Q: The target is the protein FAM136A from Pentapetalae, possibly just one domain of it, and the binder is a nanobody.

Target: MDYAAGAEERMVSERVQQRLHQVNIAAKEHLSPIQDHVNFTLQQAYFKCAHECFDRRRSQDEISNCVENCSVPVVRSQQMVENEMAKFQEKLNRSLMVCQDKYETAKQQNKPGALNDLESCVDQSTQDGIKMLPHLCQRLKAAFSISN

Starting design: QVQLVESGGALVQPGGSLRLSCAASGFTSSNKIMRWYRQAPGKEREWVAAILKLGNVKTYEDSVKGRFTISRDDARNTVYLQMNSLKPEDTAVYYCAAGKKFNALKFHSESDVDHWGQGTQVTVSS

A model of the two together, with the target as the first chain:
């Protein structure tokens, strides 16, 4: 029975899963103030704007156009967040693809420690990704004019 | 004509075991992240396990770790889910899924799935 080899492979798999999950946690934590701003501050502003669209001097078509215009800042802000996160995901995925390519080469050459080298590559890629999150959030805060 | 066909769902008693199979056709499953999802009655579909391209690293949702094992047979282009120590809360329709992308923001998000199977029913009851 090959418990020692299977245990090492299982432990590497668990550590890699944990590292990938840590990116998810870090992204949620860094985005929390941005998400709060969009979900509360911009939504509140949208509803205040839309509420003031209802004026007895306006036609129904004028009210509808007014309300639609009020949503532009919220929609634009949501799109900016989605776009920045898509860029982040794509860059991280490309870095992980490089890790996979190196692993396949090492496996074809029967190099010892290929799976541990894969783990190290994933660790570096995820740490580099986590380090980019504050800069990404600063760009979003600047775009939304968030002072803190 | 990409297809994923699940099989192996059955009625079992608590503590029992099942092996689900997902036969892929029209593409090479080793070029994809292969995943299992499940949907219990009245609940949202949830991720269960994945076998990544990345070193064939196997990942699991916390509630199934140690009980379920995902594996892949490249010669048969088939993915398996070995389910041991089954509990009534494992009752669900189990779906095989394939996609190329990993989503760091929504770990194993359904938006990264390109192809779904039809599902196979697993029922765990005494």
């Amino acid at each position: 029975m090959d418990y020692a080899a299977g245990a090492e492979e299982r432990m590497v798999s668990e550590r890699v899963q944990q590292r990938l999950h840590q990116v998810n946690i870090a992204a949620k934590e860094h985005l929390s103030p941005i998400q709060d701003h969009v979900n509360f501050t911009l939504q509140q502003a949208y509803f205040k704007c839309a509420h003031e669209c209802f004026d007895r001097r306006r036609s129904q078509d004028e009210i509808s156009n007014c309300v639609e215009n009020c949503s532009v800042p919220v929609v634009r802000s949501q799109q900016m967040v989605e776009n920045e996160m898509a860029k982040f995901q794509e860059k991280l995925n490309r870095s992980l693809m490089v890790c996979q390519d190196k692993y396949e080469t090492a496996k074809q050459q029967n190099k010892p420690g290929a799976l541990n080298d894969l783990e190290s590559c994933v660790d570096q890629s995820t740490q580099d990704g986590i380090k980019m999150l504050p800069h990404l959030c600063q760009r979003l805060k600047a775009a939304f004019s968030i002072s803190n | 004509q990409v297809q994923l066909v699940e099989s192996g769902g059955a009625l079992v008693q608590p503590g029992g075991s099942l092996r689900l199979s997902c036969a892929a056709s029209g593409f090479t499953s080793s070029n994809k992240i292969m995943r299992w999802y499940r949907q219990a009655p009245g609940k949202e579909r949830e991720w269960v396990a994945a076998i990544l391209k990345l070193g064939n690293v196997k990942t699991y949702e916390d509630s199934v770790k140690g009980r379920f094992t995902i594996s892949r047979d490249d010669a048969r282009n088939t993915v398996y889910l070995q389910m041991n120590s089954l509990k009534p809360e494992d009752t669900a329709v189990y779906y095989c899924a394939a996609g190329k992308k990993f989503n760091a923001l929504k770990f194993h998000s359904e938006s990264d799935v390109d192809h779904w199977g039809q599902g196979t029913q697993v029922t765990v009851s005494s």

How does the nanobody sit?

A: All structures and outcomes here are computed predictions, with no experimental check. Numbering is sequential along each chain, not an antibody scheme.

In the binder's CDR2 loop, Leu54 rests among the target's Leu96, Gln100, Leu118 and Val122, flanked by backbone hydrogen bonds to Gln100, while Val57 meets target Ser13 and Val16. In CDR3, Phe102 and Phe107 lie against target Leu20, and Leu105 reaches target Met85 and Gln89. Each change is made on the template, meaning the best design so far.

Q: What happens with Gly55Tyr + Phe102Leu + Leu105Phe?

A: The original residues make backbone hydrogen bonds to target Gln100, Asn93 and Asn24, respectively. Computed binding drops sharply, and no reliable pose emerges. Tyrosine may crowd the space around glycine, but the three effects cannot be separated.

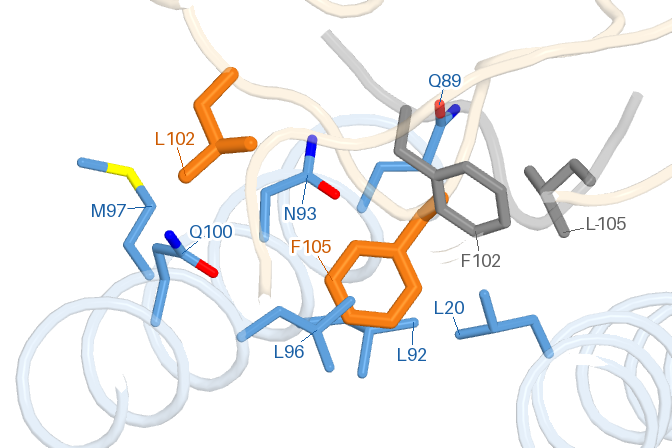
Leu105Phe and Phe102Leu overlaid on the earlier pose near target Leu20, Gln89 and Asn93, with old side chains gray, new ones orange and target residues blue. Here and below, any dashes link polar atoms that lie close in one sampled model; only those that persist from model to model count as bonds in the text.

Q: And Leu54Ile?

A: Leu54 occupies the largely hydrophobic patch around target Leu96, Leu118 and Val122. The calculation disfavors the change and cannot place the binder with confidence. Isoleucine branches closer to the backbone, which may fit poorly in the loop as it stands.

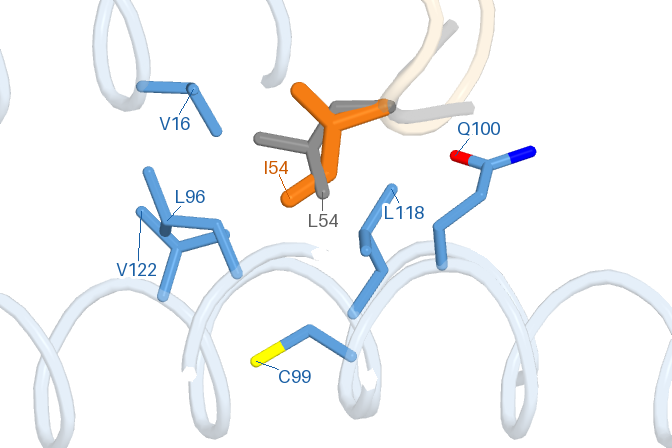
Leu54Ile beside target Leu96, Gln100, Leu118 and Val122.

Q: What about Leu105Gln?

A: Leu105 touches target Met85 and Gln89 and has a backbone hydrogen bond to Asn24. This design is strongly disfavored. Its pose is uncertain, but a polar amide is probably a poor substitute for leucine's hydrophobic packing.

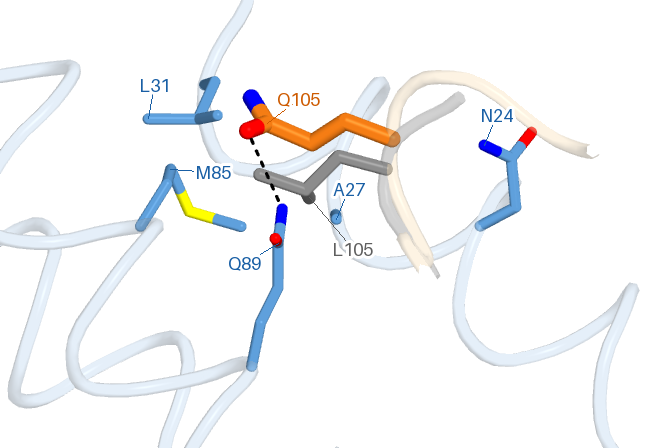
Leu105Gln near target Asn24, Met85 and Gln89.

Q: How does Leu54Ile + Lys58Thr + Phe102Leu fare?

A: Leu54 sits in its patch, Lys58 grazes target Ser13 and Gln17, and Phe102 contacts target Leu20 and Asn93. Computed binding goes down, with no dependable pose. Leu54Ile is disfavored alone too, so this says little about the other changes.

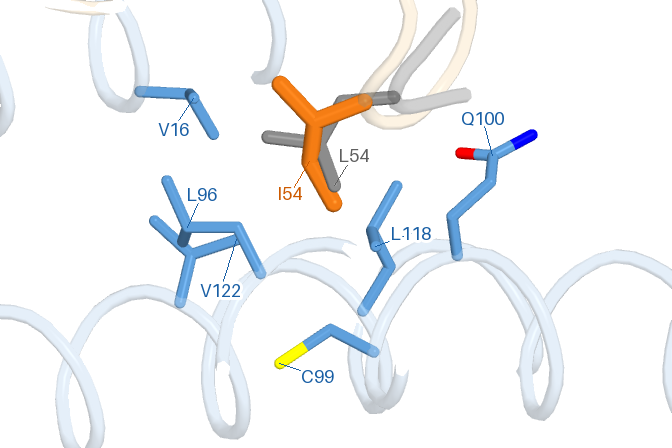
Leu54Ile among target Val16, Leu96, Gln100 and Val122.

Q: What does Lys101Gly do?

A: Lys101, in CDR3, only brushes target Asn93. The change is favored, and this design becomes the template. Gly101 has no stable target contact, but binder Ala104 now meets target Leu20. Glycine's flexibility may let the loop settle differently.

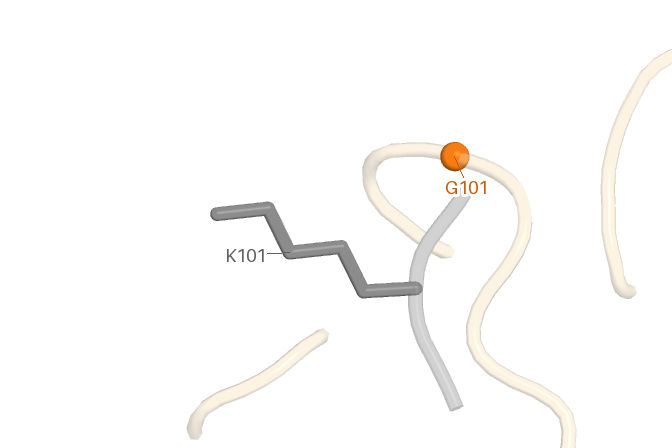
Lys101Gly, with the old binder overlaid on the new pose and no target residue close enough to draw.

Q: And Phe102Pro, next door?

A: In this template, Phe102 lies against target Leu96, Met97 and Gln100. Computed binding goes up, so proline is carried forward. It keeps only the Met97 contact, but binder Asn103 and Phe107 gain packing with target Asn93 and Gln17, respectively, and Lys58 gains a backbone hydrogen bond to target Ser13. Proline may hold the loop in a shape that suits its neighbors.

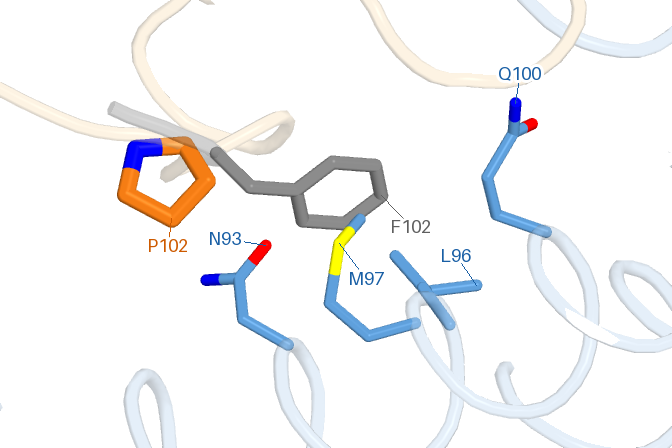
Phe102Pro beside target Asn93, Leu96, Met97 and Gln100.

Q: What comes of Val113Ala?

A: Val113, in CDR3, makes no lasting contact with the target. The calculation strongly disfavors the change. Alanine makes none either, so the contacts do not explain the result.

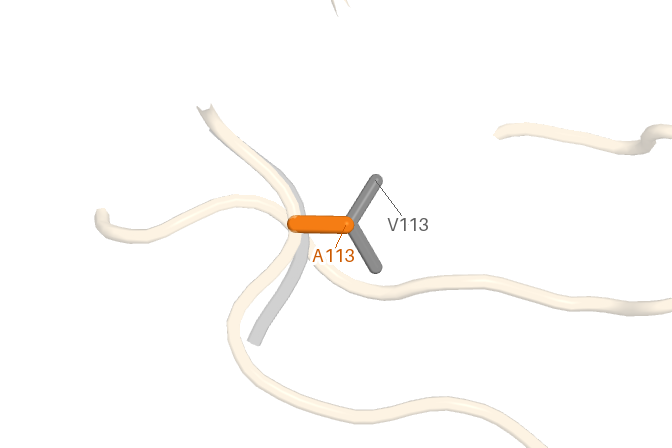
Val113Ala, with no target residue close enough to draw.

Q: How about Lys106Asn?

A: Lys106 skims target Gln89. Computed binding falls steeply. Asparagine lightly touches target Asn24 and Gln89, while binder Lys58 and Tyr60 lose their backbone hydrogen bonds to target Ser13 and Gln17, and Asn103 loses its packing with target Asn93. Such scattered losses suggest that the binder shifts.

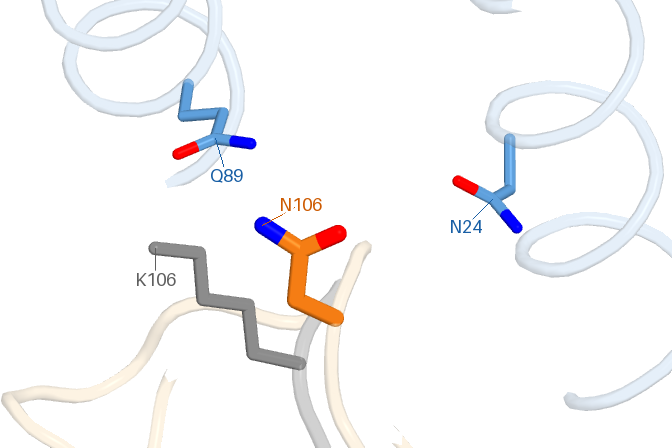
Lys106Asn near target Asn24 and Gln89.

Q: What about Leu54Ile + Gly55Ala + Val113Ala?

A: Leu54 currently touches target Leu96, Gln100 and Val122, Gly55 has a backbone hydrogen bond to Gln100, and Val113 has no stable partner on the target. The combination is favored and becomes the template.

Ile54 keeps leucine's contacts and adds target Val16 and Met97. Ala55 keeps the bond and also meets Val16. Both Ala55 and binder Asn56 gain backbone hydrogen bonds to target Ser13, and Lys53 settles against target Met97 and Gln100. The binder gives up the Lys58 and Tyr60 bonds and the Asn103 packing.

Leu54Ile and Val113Ala are each disfavored alone on earlier templates. Ala55 may reseat the loop so that isoleucine fits, but no design isolates it.

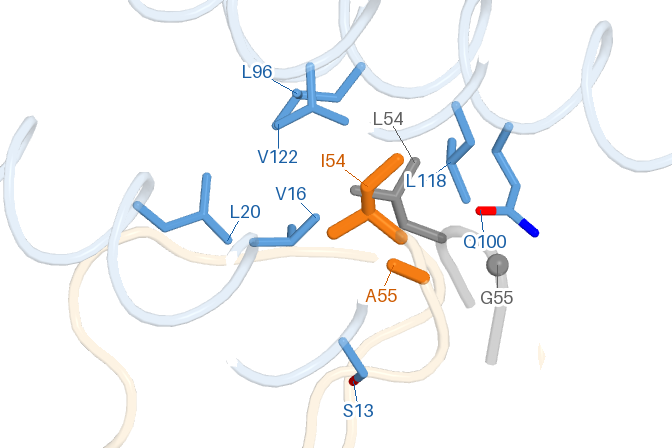
Leu54Ile and Gly55Ala near target Ser13, Val16, Leu96 and Gln100.

Q: What happens with Lys53Ala + Ala55His + Pro102His?

A: Lys53 leans on target Met97 and Gln100, Ala55 contacts target Ser13, Val16 and Gln100, and Pro102 meets target Asn93 and Met97. Computed binding goes far down, leaving no trustworthy pose. Histidine may be too bulky at 55, though either other change could be responsible.

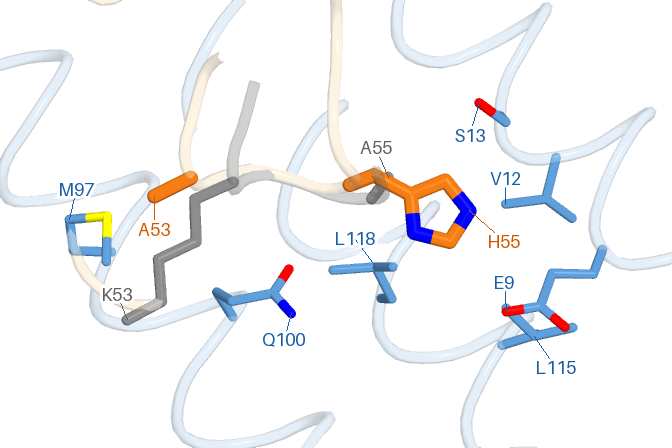
Ala55His and Lys53Ala near target Ser13, Met97 and Gln100.

Q: And Lys53Val by itself?

A: Lys53 lies along target Met97 and Gln100. The calculation disfavors valine, which retains only Met97. Binder Ala104 gains a backbone hydrogen bond to target Asn93, but Phe107 loses target Gln17 and Leu20. Lysine's longer reach probably helps seat the binder.

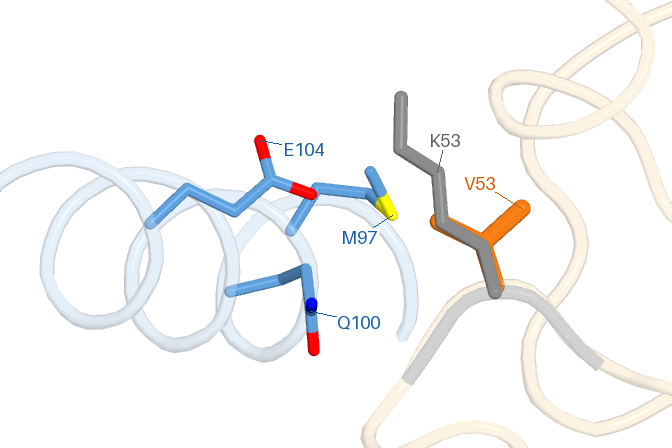
Lys53Val beside target Met97, Gln100 and Glu104.

Q: What does Asn31Ile do?

A: Asn31, in CDR1, has no persistent target contact. Computed binding goes down. Isoleucine has none either, so the effect seems indirect: binder Lys32 replaces Pro102 against target Met97, Asn103 loses a hydrogen bond to target Asn93, and Leu105 leaves target Val23.

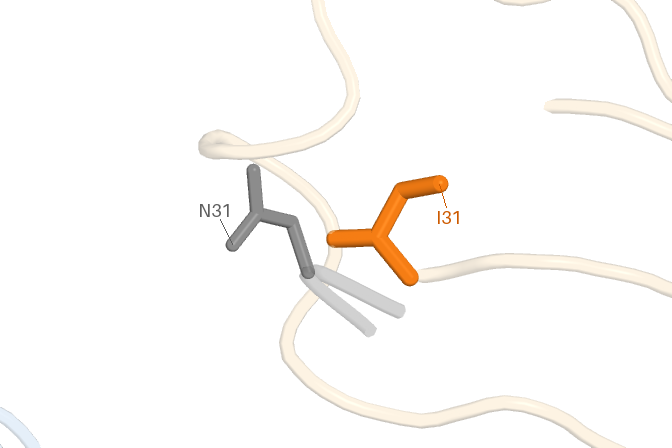
Asn31Ile, with no target residue near enough to show.

Q: How does Leu52Ile + Ala55Asp + Val57Ala fare?

A: Leu52 grazes target Leu20, Ala55 contacts target Ser13, Val16 and Gln100, and Val57 covers target Ser13, Val16 and Gln17. The design is heavily disfavored, and its placement is uncertain. A charge beside hydrophobic Val16 and a smaller side chain at 57 could both contribute.

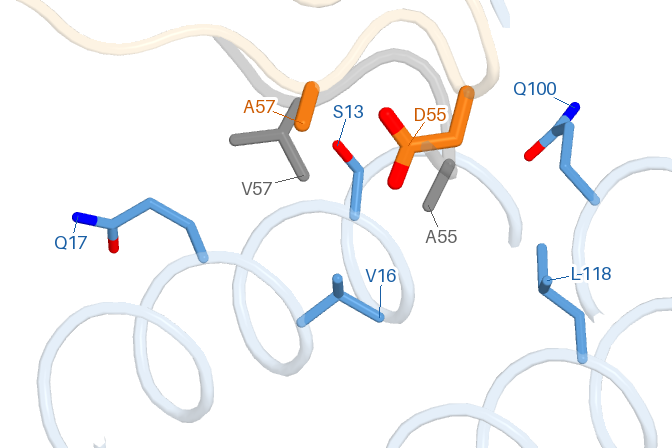
Ala55Asp and Val57Ala overlaid on the earlier pose near target Ser13, Val16, Gln17 and Gln100.

Q: What about Pro102Leu?

A: Pro102 rests against target Asn93 and Met97. With leucine, computed binding decreases. It touches target Asn93 and Leu96 and makes a backbone hydrogen bond to Asn93, but binder Asn103 loses its own bond there and Phe107 loses target Gln17. As with phenylalanine, a larger side chain seems less useful than proline's constraint on the loop.

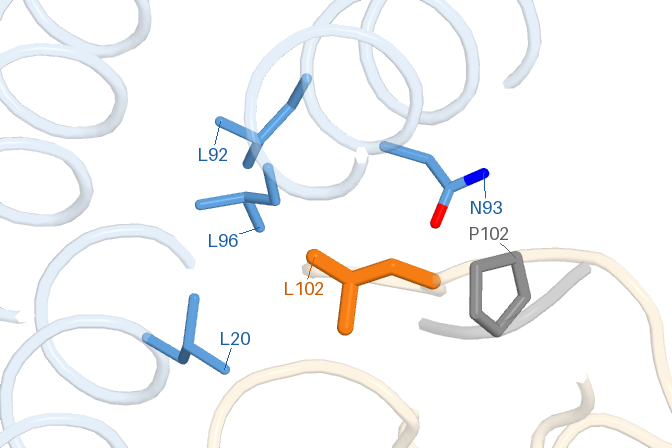
Pro102Leu near target Leu20, Leu92, Asn93 and Leu96, with the old binder overlaid on the new pose.

Q: And Ile54Phe?

A: Ile54 nestles among target Val16, Leu96, Met97, Gln100 and Val122. The change is strongly disfavored and yields no reliable pose. The aromatic ring is plausibly too large for this space.

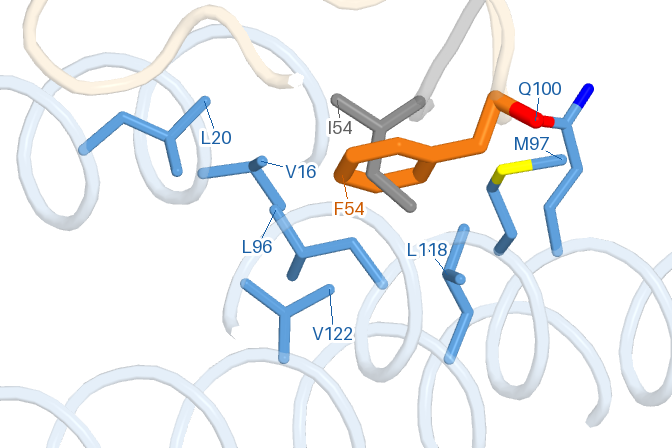
Ile54Phe among target Val16, Leu96, Met97, Gln100 and Val122.

Q: What of Ile54Ser?

A: The same isoleucine contacts are at stake. Computed binding drops sharply, and the pose is unresolved. Serine is probably too small and polar for this mostly hydrophobic patch.

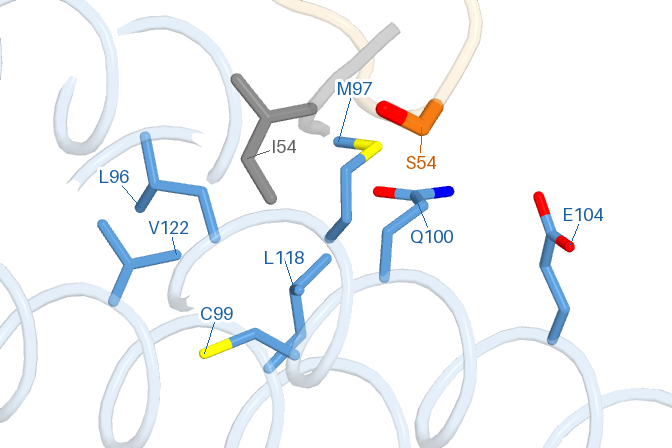
Ile54Ser overlaid on the earlier pose near target Leu96, Gln100, Leu118 and Val122.

Q: How about Lys106Arg?

A: Here Lys106 just brushes target Asn24. Computed binding is essentially unchanged, and the template keeps lysine. Arginine makes the same light contact. Given the asparagine result, length or positive charge may matter, though the contacts do not show why.

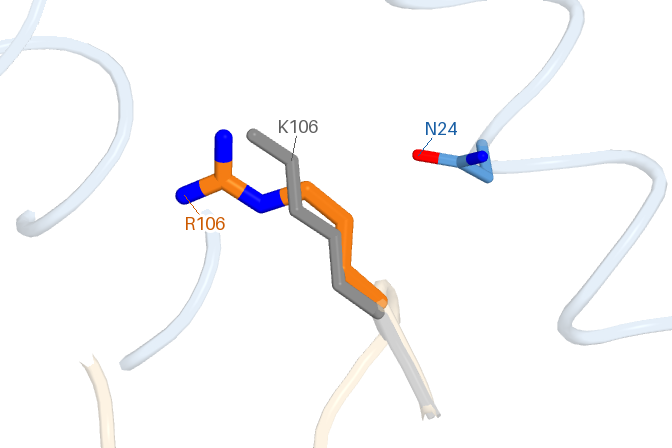
Lys106Arg beside target Asn24.

Q: Which design comes out best overall?

A: The one carrying Leu54Ile + Gly55Ala + Lys101Gly + Phe102Pro + Val113Ala. The calculation favors it by a wide margin over the start, and its interface is predicted with moderate confidence.

Final design: QVQLVESGGALVQPGGSLRLSCAASGFTSSNKIMRWYRQAPGKEREWVAAILKIANVKTYEDSVKGRFTISRDDARNTVYLQMNSLKPEDTAVYYCAAGKGPNALKFHSESDADHWGQGTQVTVSS

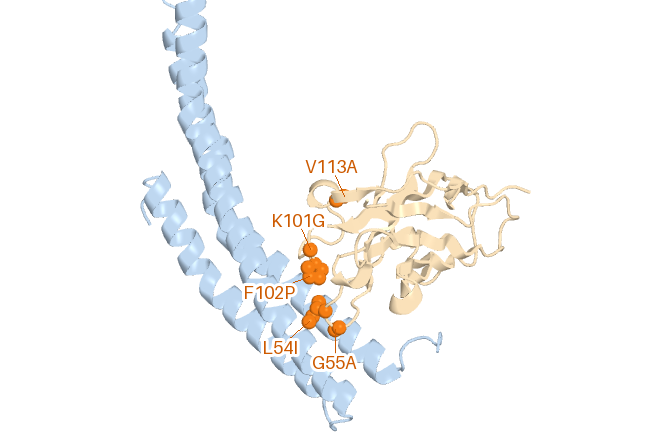
The final complex, with the target pale blue, the binder pale orange and side chains that differ from the start as orange spheres.

Q: So what does this target want from a binder?

A: The predictions favor closely fitted hydrophobic side chains against its helices, supported by hydrogen bonds to target Ser13, Asn93 and Gln100. In CDR2, that means a long side chain at 53, a medium aliphatic one at 54 and a small one at 55, with Val57 alongside. Isoleucine at 54 is favored only in the combination containing Ala55 and Ala113.

In CDR3, they favor Gly101 and Pro102, apparently for loop shape, and a long, positive residue at 106. Leu105 packs among target Leu20, Val23, Phe88, Gln89 and Leu92, while Phe107 covers target Gln17 and Leu20.

They disfavor phenylalanine or serine at 54, glutamine at 105, and shorter residues at 53 or 106. Bulk or charge at 55 also looks unfavorable, although it appears only alongside other changes.